The target was the DUF3791 domain-containing protein from Schaedlerella.

Target sequence: MSKREQLMEYITQDVVAFLAEDRQLDFAEAMRIFYTSETYERILDEETGLYLEGAAYIYDILTTELDHGGLTQPEY

Starting minibinder: MSPKEERKEAVKNHARIWALAYIKLLIRKGKPATDELIRKGAKQILDFLQEMFGEDASGLSEEMVINSVRKAKAKAEQ

Predicted complex (target, then binder):
Amino acid sequence: MSKREQLMEYITQDVVAFLAEDRQLDFAEAMRIFYTSETYERILDEETGLYLEGAAYIYDILTTELDHGGLTQPEY
Amino acid sequence: MSPKEERKEAVKNHARIWALAYIKLLIRKGKPATDELIRKGAKQILDFLQEMFGEDASGLSEEMVINSVRKAKAKAEQ
Repeated sequence: MSKREQLMEYITQDVVAFLAEDRQLDFAEAMRIFYTSETYERILDEETGLYLEGAAYIYDILTTELDHGGLTQPEY
Repeated sequence: MSPKEERKEAVKNHARIWALAYIKLLIRKGKPATDELIRKGAKQILDFLQEMFGEDASGLSEEMVINSVRKAKAKAEQ
């Protein structure tokens, strides 16, 4: 397993748990929301470098997307 | 290992990851990981992985996911 894949696993575990707890969602719904989010798609794109960030940072991006109906793009 | 086998192995690894996430969720909610909740979580994980990964999830059984959740519980209790 690559280093990038390991970091993705750690981010995923925490973000889904944060989301489910904070929004009182079933685990399956939290999984679906994260895996279908624009935030997740950007983490997959190595050029963004988001997979290097901590789960709390990614969770802030995800919650912003969910609250405003879209991804807020950071500058490169 | 063939590309198809690699994808099937990756799905099993996802099951392990989601099992850990599920146990973390139970702990944060203050719920005990009873056999009932273990089986409920395992079913949710299996259903999601089958929906998202299709044929690549074909080697994953409910019992395998239940065992993954039990392992995650044991790890969290150490």

All structures and outcomes described here were predicted by a model, and none was tested experimentally.

## Step 1: H14F and I45V

The binder's His14, in helix 1, hydrogen-bonded to target Tyr35, while its Ile45, in helix 2, lay against target Phe27. Together, H14F and I45V were expected to hurt and were dropped. The model could not place the variant reliably. Losing the hydrogen bond or trimming the hydrophobic contact could each have been responsible.

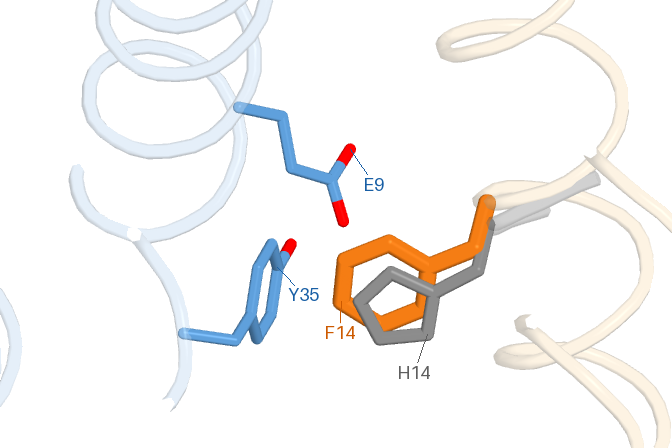
H14F beside target Glu9 and Tyr35, with the old side chain in gray, the new one in orange and target residues in blue. Throughout, dashed lines are the polar contacts of just the one model drawn; the text follows the consensus of the predictions, so the two can differ.

## Step 2: L20V and S61T

L20V shortened a helix 1 side chain resting on target Gln13, and S61T changed a loop residue with no lasting target contact. By the model, the variant was more likely to bind, and it became the parent sequence. Val20 still met Gln13, and Thr61 remained unengaged. Binder Leu25 now reached target Ala17, and binder Gln44 hydrogen-bonded to the backbone of target Phe27. The helices may have settled more snugly, though neither swap was tried alone.

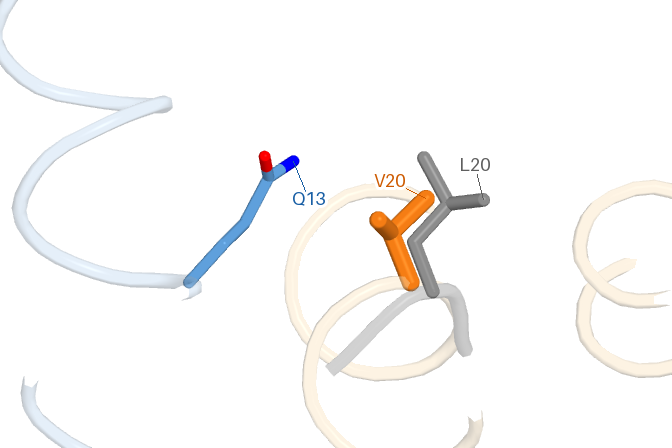
L20V beside target Gln13.

## Step 3: K24R and E51I

These swaps involved the binder's Lys24, which touched target Gln13 and formed a salt bridge with Asp14, and its Glu51, which paired with target Arg32. The combination was expected to hurt, so the parent sequence stayed. Arg24 preserved the lysine's contacts, but Ile51 found no steady partner. Binder Trp18 gained packing against target Thr12 and Val16 while losing its hydrogen bond to Tyr35. The lost polar interactions may have mattered, as may the bulkier arginine.

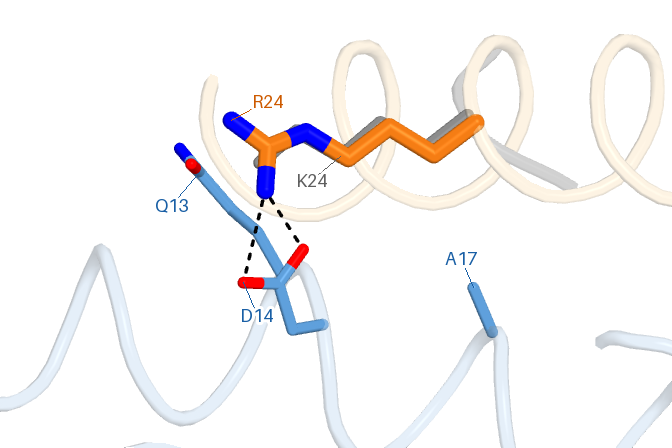
K24R with target Gln13, Asp14 and Ala17.

## Step 4: K29L

Lys29, at the end of the binder's helix 1, only grazed target Glu21. The model judged K29L more likely to bind, and it was carried forward. Leu29 packed against Glu21, presumably using the glutamate's methylene groups. Even a charged residue offers some nonpolar surface, which here may have been worth more than a loosely placed opposite charge.

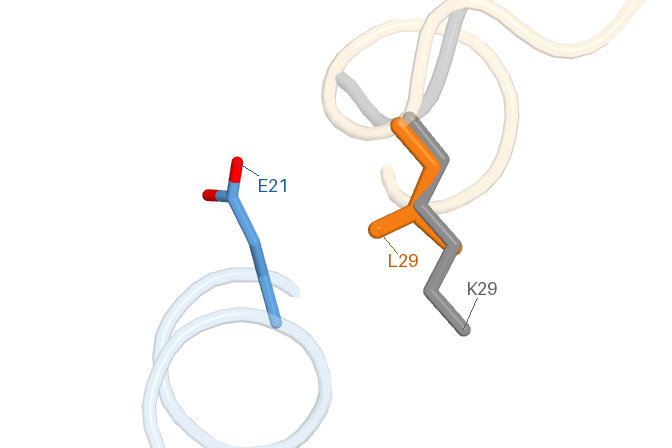
K29L beside target Glu21.

## Step 5: V20T

Binder Val20 sat against target Gln13, and V20T exchanged one of its methyl groups for a hydroxyl. This was expected to hurt and was not kept. Thr20 still touched Gln13, but a hydrogen bond between binder Asn13 and target Glu9 disappeared. Since valine and threonine have nearly the same shape, the likely cost was partly burying a polar group.

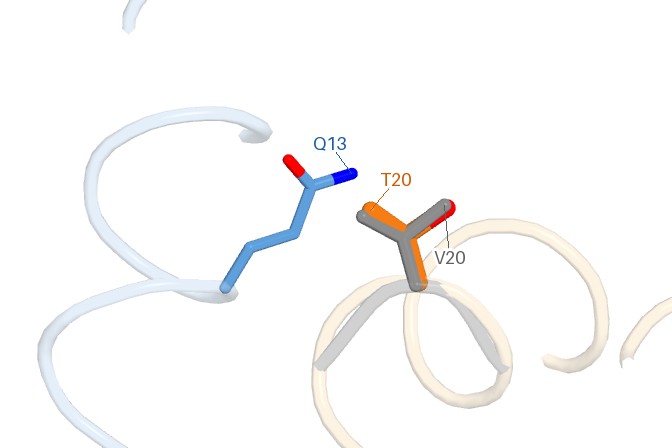
V20T beside target Gln13.

## Step 6: I17Y and R28K

On helix 1, Ile17 contacted target Glu9 and Thr12, while Arg28 lay across target Ala17, Phe18 and Glu21, forming a salt bridge with the last. With I17Y and R28K, the design was far less likely to bind, by the model, and was discarded. No dependable binding arrangement emerged. The tyrosine may have crowded the interface, or the lysine may have fitted poorly; their effects could not be separated.

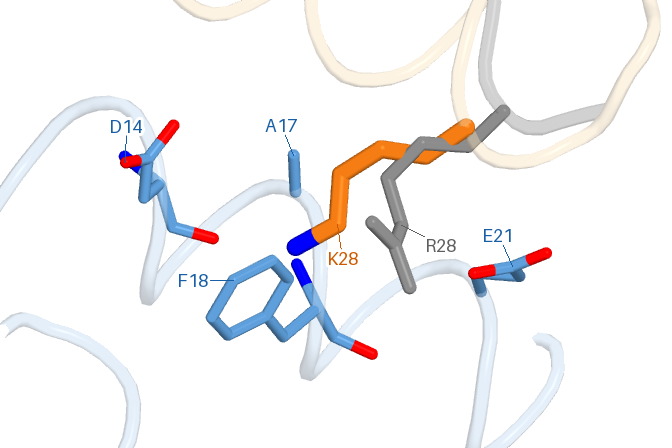
R28K, with the variant overlaid on the parent's pose, near target Asp14, Ala17, Phe18 and Glu21.

## Step 7: A21L

The methyl group of binder Ala21, in helix 1, nestled against target Gln13 and Phe27. A21L was expected to hurt badly, and alanine stayed. The model could no longer position the binder with confidence, suggesting that leucine needed more room than this spot allowed.

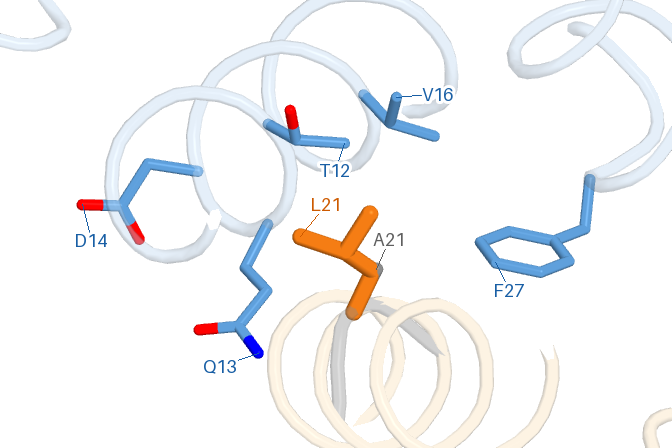
A21L, with the variant overlaid on the parent's pose, among target Thr12, Gln13, Asp14, Val16 and Phe27.

## Step 8: W18L

Binder Trp18, in helix 1, spread across target Phe27, Met31 and Tyr35 and hydrogen-bonded to the tyrosine. W18L was expected to help greatly and entered the parent sequence. Leu18 touched only Met31 and Tyr35, and binder Met52 lost contact with Tyr35. However, binder Ala21 now reached target Val16, and binder Ile45 reached target Met31. The large indole had perhaps propped the surfaces apart, so that a smaller side chain let its neighbors close in.

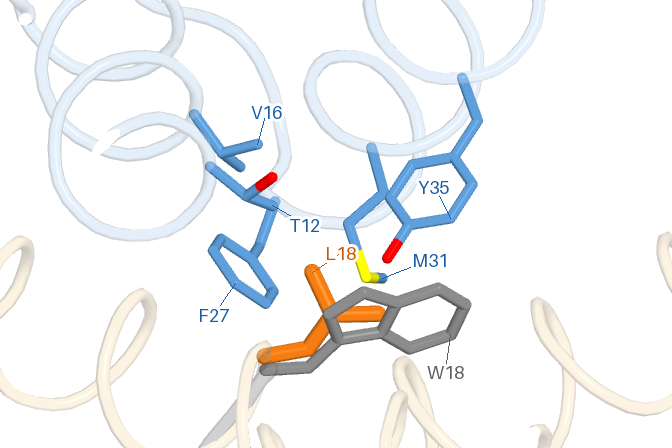
W18L among target Thr12, Val16, Phe27, Met31 and Tyr35.

## Step 9: L18Y and E51K

L18Y put a ring where leucine had met target Met31 and Tyr35, and E51K reversed the helix 2 charge paired with target Arg32. Predicted binding was about the same, and neither swap was kept. Tyr18 lay against target Thr12 and Met31, while Lys51 had no stable contact. Target Tyr35 lost the binder's His14 but gained its Met52 and Phe53. New packing may have offset the losses, or the salt bridge may have contributed little.

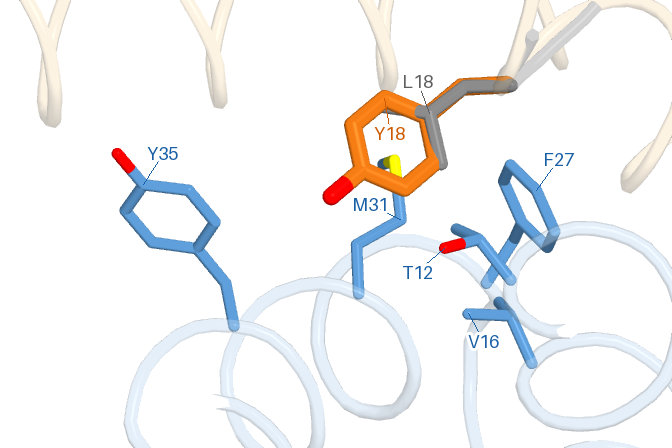
L18Y among target Thr12, Val16, Phe27, Met31 and Tyr35.

## Step 10: E6L and K8E

Glu6 and Lys8, early in the binder's helix 1, had no persistent contact with the target. E6L and K8E were expected to make little difference, and the parent sequence stood. The replacements were equally unengaged, probably too distant to matter.

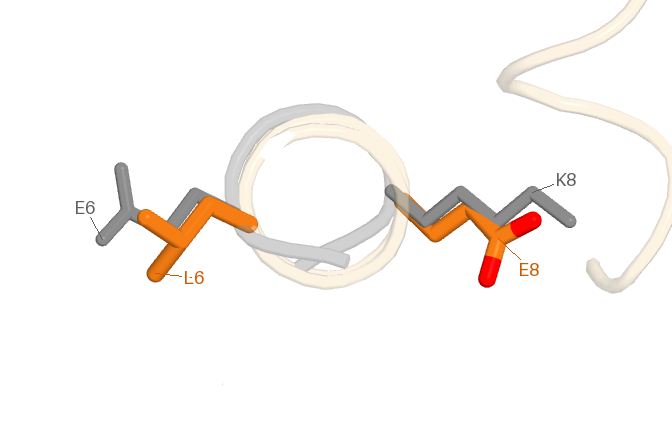
E6L and K8E, with no target residue near enough to draw.

## Step 11: Y22F and Q44E

Binder Tyr22 leaned on target Phe27, and binder Gln44 hydrogen-bonded to the backbone of target Ala28. By the model, Y22F with Q44E was about as likely to bind, and it was not adopted. Phe22 kept the ring contact, suggesting that the hydroxyl was dispensable. Glu44 merely brushed target Phe27, Ala28 and Met31, so the backbone hydrogen bond did not seem essential in this pairing.

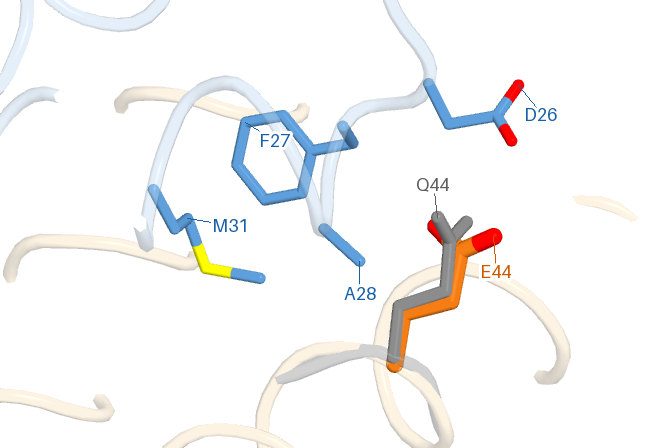
Q44E near target Asp26, Phe27, Ala28 and Met31.

## Step 12: L25F

The binder's Leu25, in helix 1, covered target Ala17, Ala20, Glu21 and Phe27. L25F was expected neither to help nor to hurt, so leucine remained. Phenylalanine covered the same patch, which apparently had room for a ring but offered it nothing extra.

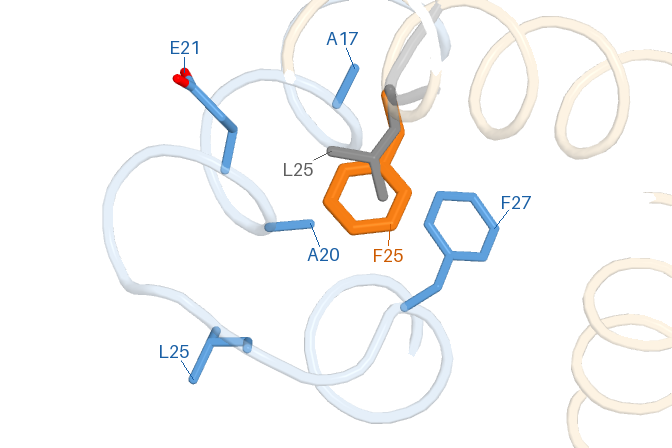
Binder swap L25F with the target's Ala17, Ala20, Glu21, Leu25 and Phe27.

## Step 13: A15I

Binder Ala15, in helix 1, made no regular target contact. A15I left the modelled chance of binding essentially unchanged and was set aside. Ile15 did not engage the target either. Binder Asn13 lost its hydrogen bond to target Glu9, and binder Ala21 parted from target Val16, apparently at little cost.

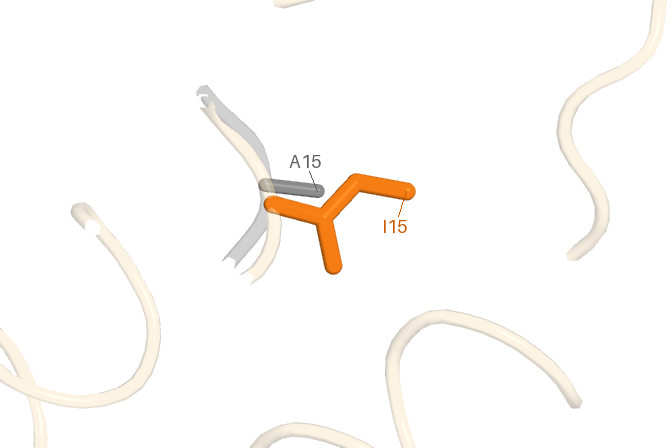
A15I, with no target residue close enough to show.

## Step 14: I45Y

From helix 2, Ile45 pressed against target Phe27 and Met31. The model made I45Y far less likely to bind, and it was rejected. Tyr45 touched the same residues, while binder Leu18 gained target Phe27 and binder Met52 gained target Tyr35. Binder Gln44 lost its hydrogen bond to target Ala28, but that loss had been tolerated in step 11. The contacts alone therefore explained little; the larger, more polar ring may have strained the packing.

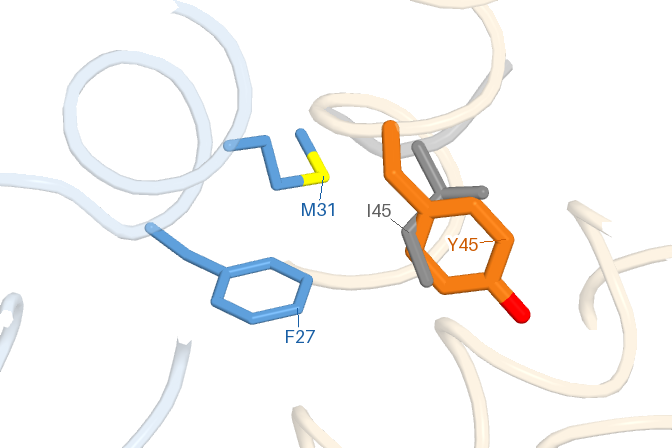
I45Y beside target Phe27 and Met31.

## Step 15: R16K

Binder Arg16, in helix 1, formed a salt bridge with target Glu9. R16K was predicted to be roughly neutral and was not retained. The shorter lysine kept the charge but held no steady contact, suggesting that this bridge added little.

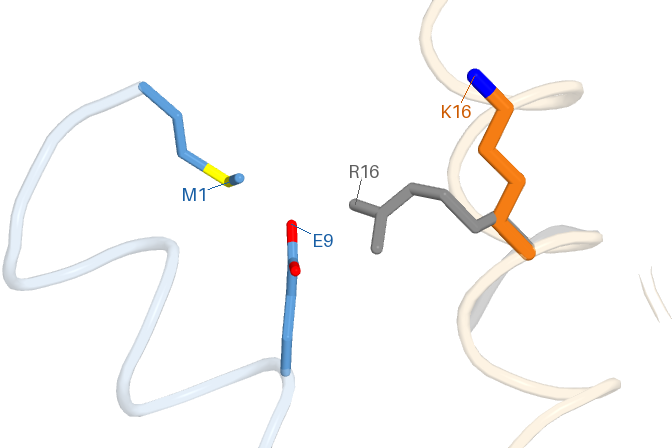
R16K near target Met1 and Glu9.

## Step 16: I17M

Binder Ile17 ran along target Glu9, Thr12 and Gln13. With I17M, the design was about as likely to bind, by the model, and isoleucine stayed. Met17 kept those partners, although the binder's Asn13 and Ala21 let go of target Glu9 and Val16, respectively. A flexible hydrophobic chain of similar volume seemed an adequate substitute.

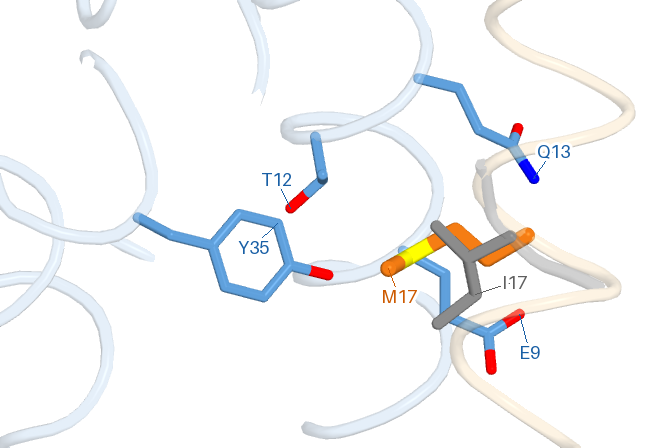
I17M with target Glu9, Thr12, Gln13 and Tyr35.

## Step 17: A21L

A21L was now applied to a parent sequence carrying Leu18, in which Ala21 touched target Gln13, Val16 and Phe27. It was expected to hurt severely and was dropped. This time Leu21 could be placed against those same residues, but binder Asn13, Ile17 and Val20 lost contact with target Glu9, Thr12 and Gln13, respectively. The extra bulk probably levered helix 1 away, consistent with step 7.

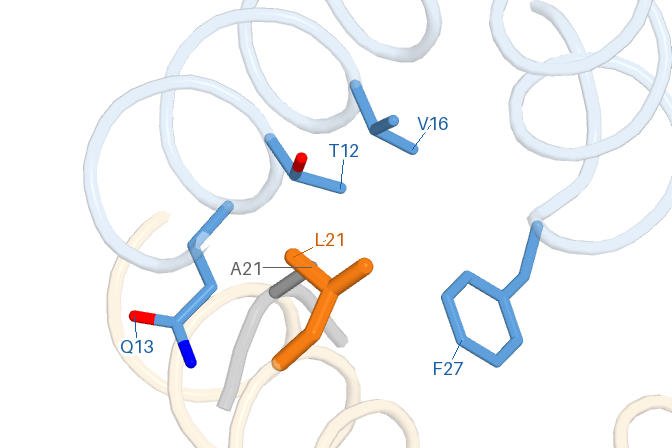
A21L among target Thr12, Gln13, Val16 and Phe27.

## Step 18: R28E

Binder Arg28 rested on target Phe18 and Glu21, forming a salt bridge with the latter. R28E was expected to change little and was not taken up. Glu28 still touched Glu21, bringing like charges together, and binder Leu29 lost its contact there. These changes did not explain the tolerance, though solvent may have screened the repulsion.

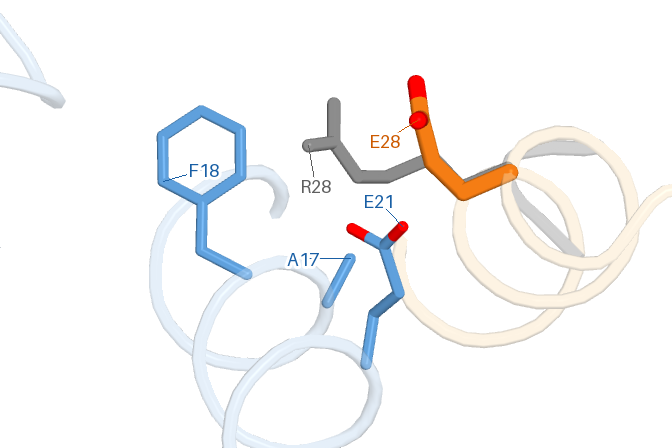
R28E near target Ala17, Phe18 and Glu21.

## What this target wants from a binder

The best design came from step 8 and carried L20V, S61T, K29L and W18L. By the model, it was far more likely to bind than the starting design, with a confidently predicted interface.

Final sequence: MSPKEERKEAVKNHARILAVAYIKLLIRLGKPATDELIRKGAKQILDFLQEMFGEDASGLTEEMVINSVRKAKAKAEQ

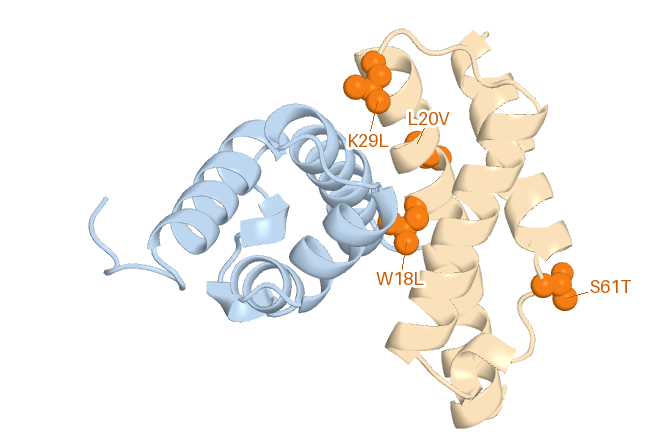
The final complex, with the target in pale blue, the binder in pale orange and side chains that differ from the start as orange spheres.

The predictions favored a closely fitted hydrophobic face against target Val16, Phe27, Met31 and Tyr35, built from binder positions 18, 21, 22, 25 and 45 and the unvaried Phe48. Size appeared to matter most: alanine did far better than leucine at 21, leucine than tryptophan at 18, and isoleucine than tyrosine at 45. Elsewhere on the binder, they favored nonpolar valine over threonine at 20, against target Gln13, and leucine over lysine at 29, against target Glu21. Position 17 accepted isoleucine or methionine, and 25 accepted leucine or phenylalanine.

The salt bridges from binder Arg16 and Arg28 each looked dispensable, while the polar contacts of His14, Lys24, Gln44 and Glu51 were never probed by single swaps. Above all, the predictions argued against extra bulk at binder positions 21 and 45, and for side chains small enough to let their neighbors reach the target.